# Reading a minibinder's interface with amoebiasin-2

The starting design is an 88-residue minibinder that rests several strands and their connecting loops against putative amoebiasin-2 from Entamoeba invadens. All structures and binding outcomes here are computer predictions, not measurements.

Target sequence: MNISLLFVLLIGAFSVKTRLTEKENEKVIKVKLEDTIEINVRTNPTTGYDWNMKLNNAKLILSSDTTTAVPHEPSMVGFPSDRLFVLKPQEPGTTIIELNYIRPWMPDNAARKLKYTIIIQ

Starting binder: EILFKFDRYEIDYDEENNLLYAKIYLDGDPVYEASFSGNPKKDGNTFIASYYEDEDDEEPDYLEIEILDDNRIKIKFYDGVIVIFEKQ

This is the structural model for those sequences.
């Protein structure tokens, strides 16, 4: 087996990043077990609001949760950020991802709610 | 007014660089974290700071952070919600 054939086989098994935003809210998304799911949502924690994630089972796990400031002039303050959740499938099946944009002191008053149904194949 | 428990806080006012930073913790986790630049103002134990809800906004929103005493911090948010954070 030459290196070229091995490289082709590795490309065929290469994981795919499935990128979701608020635009995919209430959608059903099919992914493969080897894929990575990225959810990018706008937040501004200065307002007191931020995203709270709930998973209905362990078929997906949250592997990374980072926040990056939206580019802006250095003199501007309290600017919006992008929050990136990275999730990885663990086994085939269906997982529901819920994201609620809430303040901890007002847990029953979500300003926004997102739901993704993930079918892992 | 909403009462909410906290463990500790960090408020860092850097007048030279026009920066205000606030972070409030409960059970080891941050429950509020914000950075403010663009001329935050300090008046005694009250900080008034501005921020932009969206990058396209022409005018900032404002909030007030007041240190009431060693155990209590008051924040008045842009939407009029007032929270008293009480140390547990």
């Amino acid at each position: 087996m030459n290196i070229s054939l091995l490289f082709v086989l590795l490309i065929g098994a290469f994981s795919v990043k499935t990128r979701l935003t608020e635009k995919e809210n209430e959608k059903v998304i099919k992914v493969k077990l080897e894929d990575t799911i990225e959810i990018n949502v706008r937040t501004n924690p200065t307002t007191g609001y931020d995203w709270n994630m709930k998973l209905n089972n362990a078929k997906l796990i949250l592997s990374s949760d980072t926040t990056t400031a939206v580019p802006h002039e250095p003199s501007m303050v309290g600017f919006p950020s992008d929050r990136l959740f990275v999730l990885k499938p663990q086994e085939p099946g269906t997982t529901i991802i819920e994201l609620n944009y809430i303040r901890p002191w007002m847990p029953d008053n979500a300003a926004r709610k997102l739901k993704y149904t993930i079918i892992i194949q | 007014e909403i009462l909410f428990k906290f463990d500790r806080y960090e408020i860092d006012y850097d007048e030279e660089n026009n920066l205000l930073y606030a972070k409030i913790y409960l059970d080891g986790d941050p429950v509020y974290e914000a950075s403010f630049s663009g001329n935050p103002k300090k008046d005694g134990n009250t900080f008034i700071a501005s921020y932009y809800e969206d990058e396209d906004d022409e005018e900032p929103d404002y909030l007030e952070i007041e240190i009431l005493d060693d155990n209590r911090i008051k924040i008045k948010f842009y939407d009029g919600v007032i929270v008293i954070f009480e140390k547990q």

The binder covers three neighboring patches. Its Ile2, Phe4, Val31, Val81, Val83 and Phe85 gather around a hydrophobic target loop, Pro104 to Met106, centered on Trp105. Its Tyr32, Tyr51 and Phe77 meet a short target helix carrying Thr46 and Thr47. Its Tyr52 lies along the target loop around Gly78. Salt bridges also join binder Glu55 to target Arg42, and binder Asp79 to target Arg103.

Each round makes one or more swaps in the current lead, the best binder up to that point.

## Around the target's threonines and Gly78 loop

Round 1 tries S50P+E55D+F77Y. Binder Ser50 grazes target Val77, Glu55 meets target Arg42 and Phe79, and Phe77 rests against target Thr47, Arg103 and Trp105. Do these swaps reduce affinity?

Yes, predicted affinity decreases, and the starting design stays. Pro50 only skims the target, Asp55 keeps the salt bridge, and Tyr77 adds target Gly48 to its neighbors. These contacts do not explain the loss, and no single swap can be blamed.

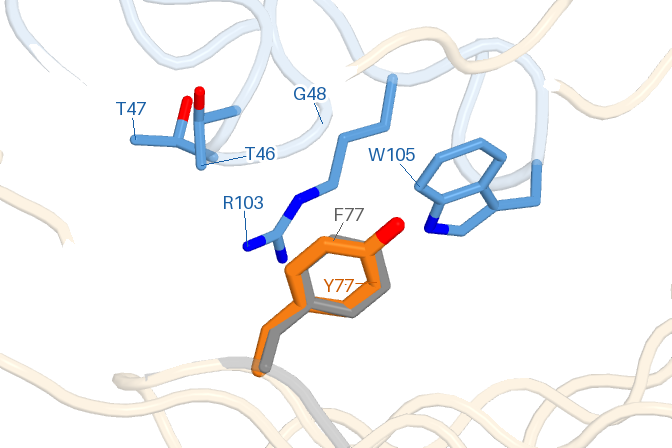
F77Y is shown with the old side chain in gray, the new one in orange, and target Thr47, Gly48, Arg103 and Trp105 in blue. Dashes in these pictures mark polar contacts in a single prediction; the text follows the consensus of the predictions, so the two can differ.

Round 2 makes S37L+Y51I+E55P. Binder Ser37 hydrogen-bonds to the backbone of target Ser75 and touches Val77, Tyr51 covers target Thr46, Thr47 and Gly78, and Glu55 pairs with target Arg42. Does this variant bind more tightly than the current lead?

No, predicted binding is essentially unchanged, and the swaps are dropped. The hydrogen bond and salt bridge vanish, as does a backbone bond from binder Ser35 to target Gly78. Ile51 keeps only target Gly78, while Pro55 lies against target Phe79 and Pro80. The lost contacts may matter little, or the new packing may offset them.

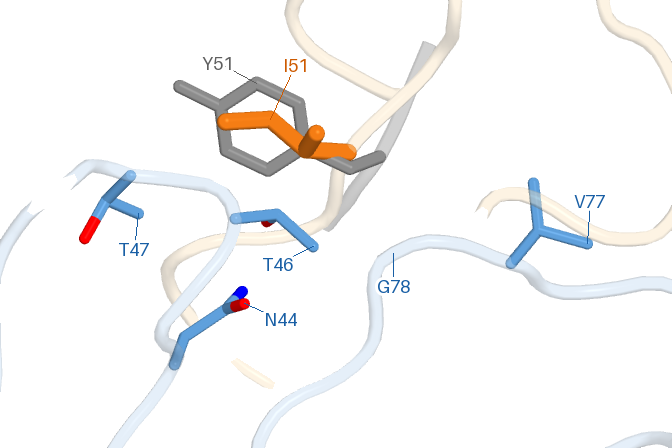
Y51I appears beside target Thr46, Thr47 and Gly78.

In round 3, suppose we introduce F4M+E33Q+E55D. Binder Phe4 sits against target Pro104 and Trp105, Glu33 brushes target Pro45 and Thr46, and Glu55 meets target Arg42 and Phe79. What happens to binding?

It is predicted to decrease. Every replacement keeps its predecessor's partners, so the contacts leave the cause open.

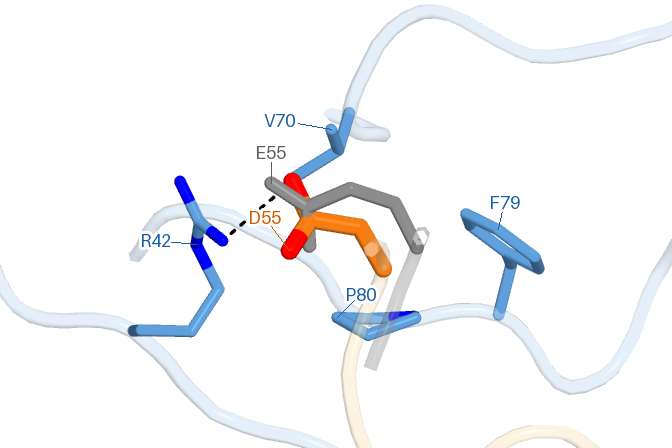
E55D is drawn with target Arg42, Phe79 and Pro80.

Round 4 tests F36N, at a binder loop position whose ring leans on target Thr46. Would you call the result a stronger or weaker binder?

Stronger, by prediction, and it becomes the current lead. Asn36 nestles against target Asn44 and Gly78. Its backbone hydrogen-bonds to target Thr46 and Gly78, and its side chain to target Ser81 and the backbone of Phe79. Binder Ser35 gives up its own bond to Gly78, while binder Phe77 gains target Gly48. A smaller, polar residue plausibly lets the loops settle together better than a bulky ring does.

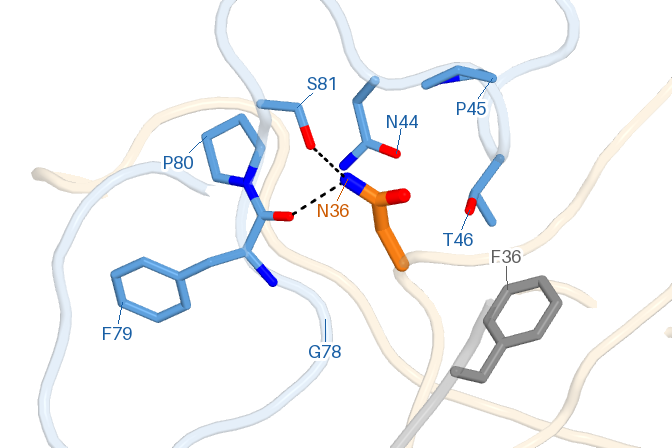
F36N is shown among target Asn44, Thr46, Gly78, Phe79 and Ser81, with the old binder laid onto the new pose.

## The strands facing Thr46 and Trp105

Round 5 brings L19F+S35N+F77I. Binder Leu19 has no lasting contact with the target, Ser35 skims target Thr46, and Phe77 touches target Thr47, Gly48, Arg103 and Trp105. Is this a neutral change?

No, it is predicted to be detrimental. Phe19 and Asn35 contribute little contact, Ile77 reaches only target Thr47 and Trp105, and binder Val81 loses target Met106. Isoleucine may fill the site less well than a flat ring, though the accompanying swaps could share the blame.

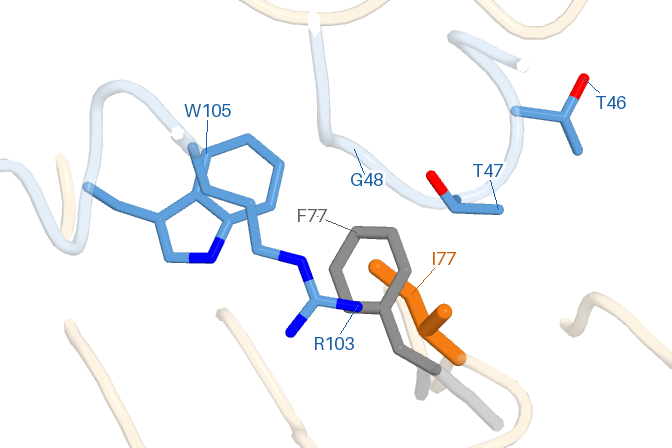
F77I is seen with target Thr47, Gly48, Arg103 and Trp105.

Round 6 makes F77Y alone, changing the same ring between the target's helix and Trp105. Would this count as an affinity-maturing change?

No, it erodes predicted affinity sharply. Tyr77 keeps the same neighbors, so lost contacts are not the explanation. Perhaps the added hydroxyl is costly to bury in a site that fits plain phenylalanine.

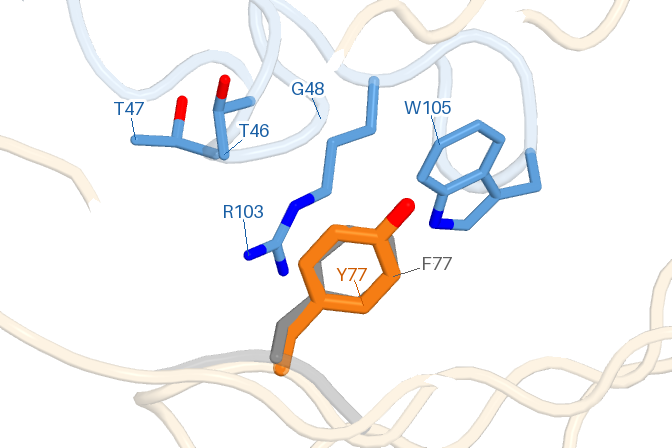
F77Y sits amid target Thr47, Gly48, Arg103 and Trp105.

Round 7 combines A34N+S37Y+F85Y. Binder Ala34 touches target Thr46, Ser37 now just grazes target Gly78, and Phe85 rests on target Trp105. Does the combination reduce affinity?

Yes, computed affinity falls steeply. Asn34 and Tyr37 both contact Thr46, but Tyr85 hardly reaches Trp105. Binder Tyr32 also loses Trp105, and binder Ile2 and Val81 lose target Met106. The hydrophobic patch seems to loosen, although the responsible swap is unclear.

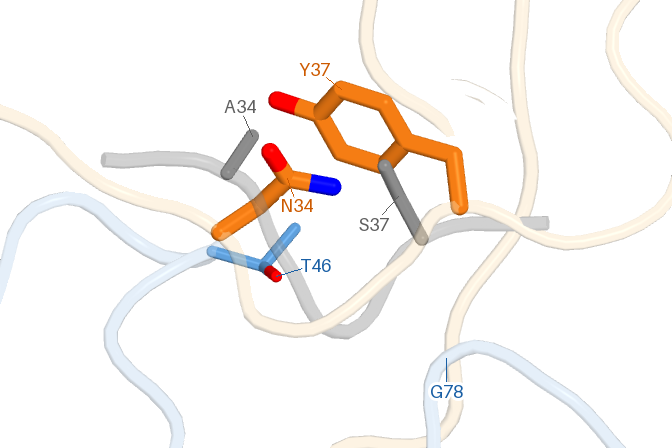
S37Y and A34N are shown near target Thr46 and Gly78.

Round 8 tries E33D, shortening a binder side chain that lightly touches target Pro45 and Thr46. Does the variant bind more tightly than the current lead?

No, modelled binding is about the same, and the swap is not kept. Asp33 forms a backbone hydrogen bond with Thr46, a reminder that a new bond need not bring a gain.

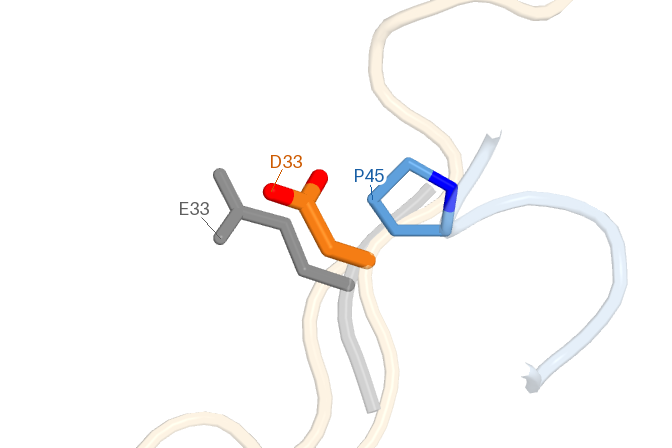
E33D appears next to target Pro45.

Round 9 introduces F85L, replacing a binder ring that lies against target Trp105. What happens to binding?

Predicted binding decreases. Leu85 makes no persistent target contact. Binder Val31 and Val81 lose target Pro104 and Met106 respectively, and binder Asn36 loses its backbone bond to target Gly78. Being hydrophobic is apparently not enough here, and the ring's reach and shape probably matter too.

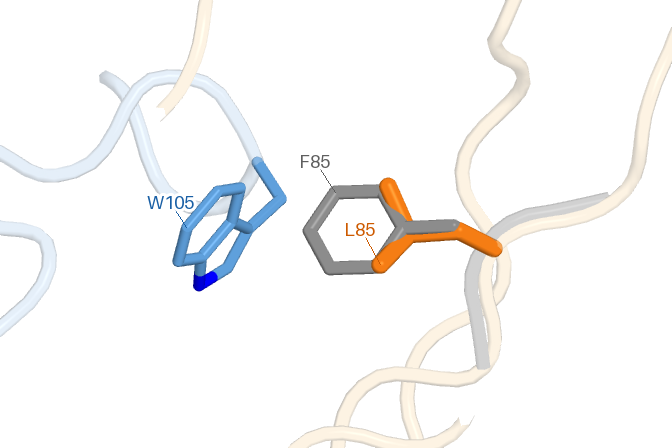
F85L is drawn beside target Trp105.

Round 10 makes V31I+E33R+F85W. Binder Val31 touches target Pro104, Glu33 brushes target Pro45 and Thr46, and Phe85 meets target Trp105. Would the result be a stronger or weaker binder?

Weaker, the prediction says. Arg33 gains packing against target Pro45, a backbone bond with Thr46 and a salt bridge with target Asp50. Trp85 retains Trp105, but Ile31 only skims that loop and binder Phe4 loses Pro104. Larger side chains may disturb the hydrophobic fit more than the new polar contacts can repay.

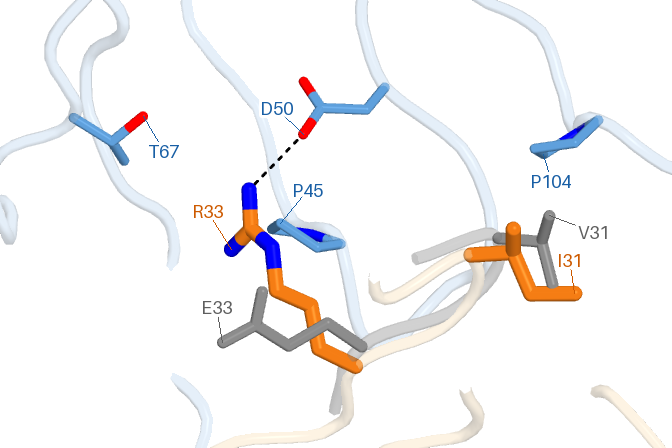
E33R and V31I are shown with target Pro45, Asp50 and Pro104.

## The binder's loops and neighboring strands

Round 11 tests N36S. Binder Asn36 hydrogen-bonds to target Thr46, Gly78, Phe79 and Ser81. Is this swap neutral for binding?

Yes, it is predicted to be neutral, and Asn36 stays. Ser36 merely brushes target Val77 and Gly78, but binder Ser35 and Ser37 pick up hydrogen bonds to that stretch of backbone. This suggests that F36N helped by replacing the ring with something small and polar, more than through asparagine's particular bonds.

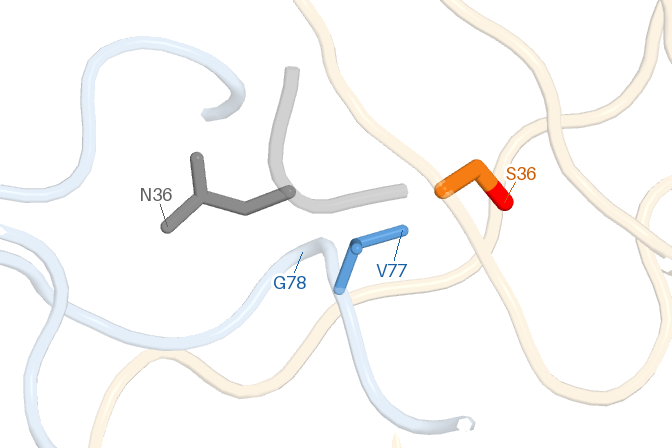
N36S is shown by target Val77 and Gly78, with the old binder laid onto the new pose.

Round 12 brings F4E+Y52R+E55Q. Binder Phe4 covers target Pro104 and Trp105, and Glu55 pairs with target Arg42. Binder Tyr52 lies against target Met76 and Phe79 while its backbone bonds to Asn44 and Gly78. Would these swaps mature affinity?

No, predicted affinity erodes badly, and the binder can no longer be placed reliably on the target. A charge beside Trp105 and the loss of aromatic packing are plausible causes, but there are no dependable contacts to check.

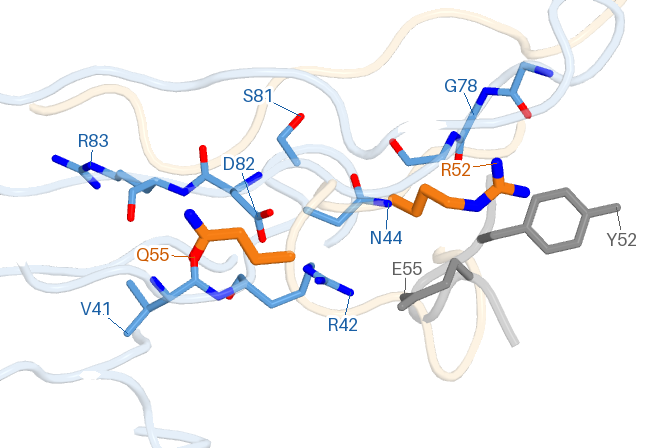
Y52R and E55Q appear near target Arg42, Asn44, Gly78 and Phe79, with the variant laid onto the earlier design's pose.

Round 13 tries D54Y, at a binder loop residue that just reaches target Pro80. Does it reduce affinity?

No, predicted affinity seems steady, and the current lead stays. Tyr54 grazes target Pro80 and Arg112, while binder Asn36 loses its backbone bond to target Gly78. The ring probably finds too little surface to be useful.

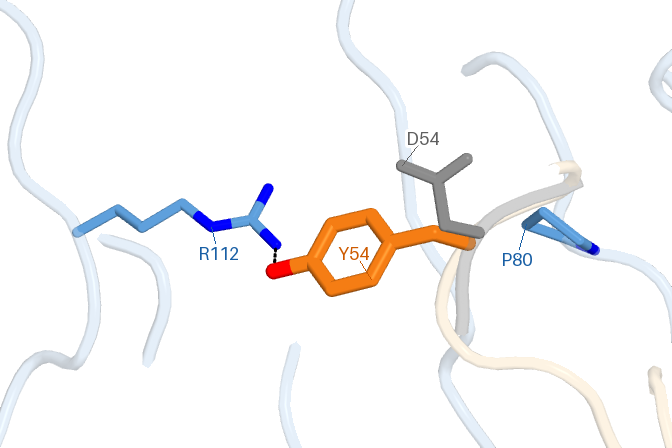
D54Y is seen with target Pro80 and Arg112.

Round 14 combines E55N+F77D+F85Q. Binder Glu55 pairs with target Arg42, Phe77 spans the target's helix and Trp105 loop, and Phe85 also touches Trp105. Does this variant bind more tightly than the current lead?

No, binding is predicted to be far weaker, with no trustworthy arrangement of the complex. Polar replacements for both rings likely deprive Trp105 of its nonpolar cover, though the swaps cannot be judged separately.

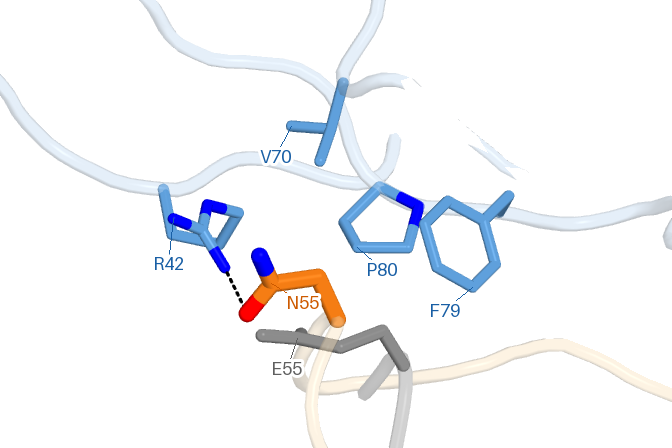
E55N is drawn with target Arg42, Phe79 and Pro80.

In round 15, suppose we make F4M+A34V+L63E. Binder Phe4 contacts target Pro104 and Trp105, while Ala34 and Leu63 both touch target Thr46. What happens to binding?

Computed binding drops greatly. Met4 keeps only Trp105. Val34 and Glu63 still meet Thr46, and binder Glu33 gains a backbone bond to it, but binder Tyr32 loses its hydrogen bond and its packing at target Thr46 and Gly48. Added bulk and charge around the threonine may displace Tyr32.

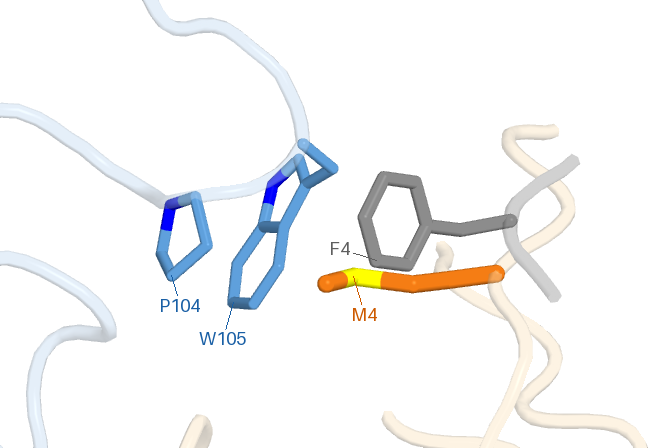
F4M appears against target Pro104 and Trp105.

Round 16 makes S50P+E53V+D54E. These binder residues touch the target only lightly: Ser50 at Gly78, Glu53 at Asn44 and Pro80, and Asp54 at Pro80. Would you expect a stronger or weaker binder?

Stronger, according to the prediction, and all three swaps join F36N in the current lead. Val53 settles against target Thr47, Glu54 forms a salt bridge with target Arg112, and Pro50 skims target Val77 and Gly78. Valine may suit the threonine's methyl group, and glutamate's extra length may bring its charge within reach, but the credit belongs to the set.

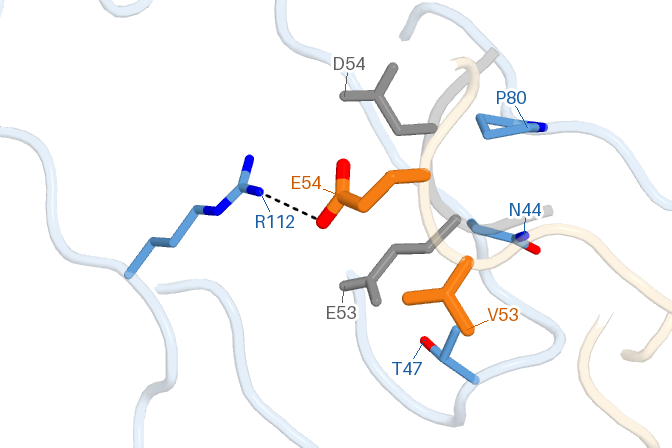
E53V and D54E are shown with target Asn44, Thr47, Pro80 and Arg112.

Round 17 tests Y52K+V83A+F85D. Binder Tyr52 runs along the target's Gly78 loop, while Val83 and Phe85 press against target Trp105. Is the change neutral?

No, it is predicted to be severely detrimental, and no reliable binding position emerges. Stripping packing from both patches while putting a charge near Trp105 is a likely reason.

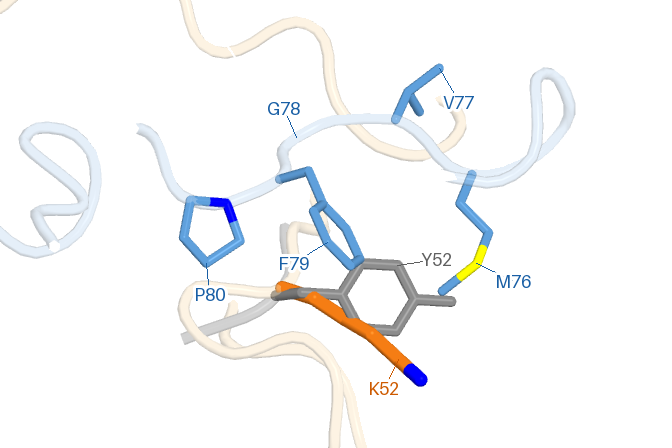
Y52K is shown beside target Met76, Gly78 and Phe79, with the variant laid onto the earlier design's pose.

Round 18 tries Y32N. Binder Tyr32 hydrogen-bonds to the backbone of target Thr46 and rests against Thr46, Gly48 and Trp105. Would this be an affinity-maturing swap?

No, it erodes predicted affinity. Asn32 touches target Pro104 and Trp105 but lets go of the helix, while binder Val31 loses Pro104 and Ala34 loses Thr46. Tyrosine appears to link the two patches in a way the shorter asparagine cannot.

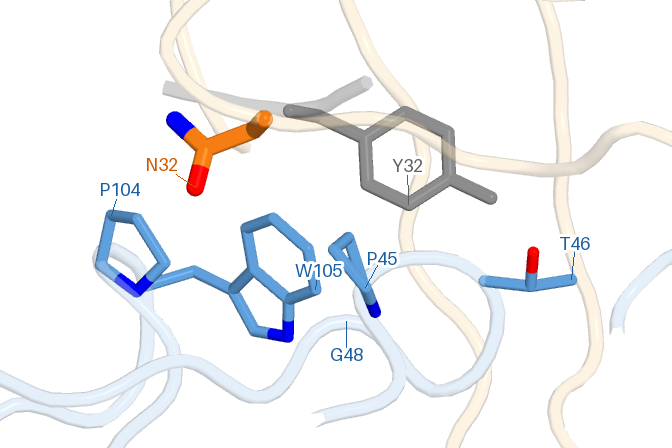
Y32N is drawn among target Thr46, Gly48, Pro104 and Trp105.

## The whole interface

The best design overall carries F36N+S50P+E53V+D54E. It is predicted to bind better than the start, and its interface is modelled with confidence.

Final binder: EILFKFDRYEIDYDEENNLLYAKIYLDGDPVYEASNSGNPKKDGNTFIAPYYVEEDDEEPDYLEIEILDDNRIKIKFYDGVIVIFEKQ

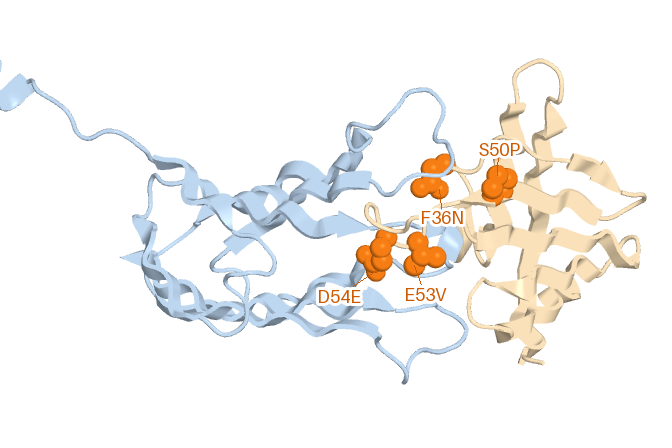
The whole final complex shows the target in pale blue and the binder in pale orange, with side chains that differ from the start as orange spheres.

The predictions favor a close-fitting hydrophobic cradle for target Pro104, Trp105 and Met106, built from binder Ile2, Phe4, Val31, Phe77, Val81, Val83 and Phe85. Single swaps give the firmest evidence: phenylalanine is preferred over tyrosine at 77 and over leucine at 85, and tyrosine over asparagine at 32, where it ties the cradle to target Thr46.

Near the target's Gly78 loop, they favor a small polar residue at binder position 36. Serine does about as well as asparagine, and Asn36 is not among the final design's steady contacts, so its exact bonds seem secondary. Binder Tyr52 holds this loop, though it is never swapped alone. Pro50, a nonpolar Val53 against target Thr47 and an acidic Glu54 facing target Arg112 are favored as a group. The salt bridges from binder Glu55 and Asp79 persist, although one variant loses the former at no net predicted cost.

The predictions argue against polar or charged side chains in the cradle, and, less certainly, against extra bulk or charge at binder positions 34 and 63 beside target Thr46. They favor improving the binder's loops while keeping the aromatic packing around target Trp105 intact.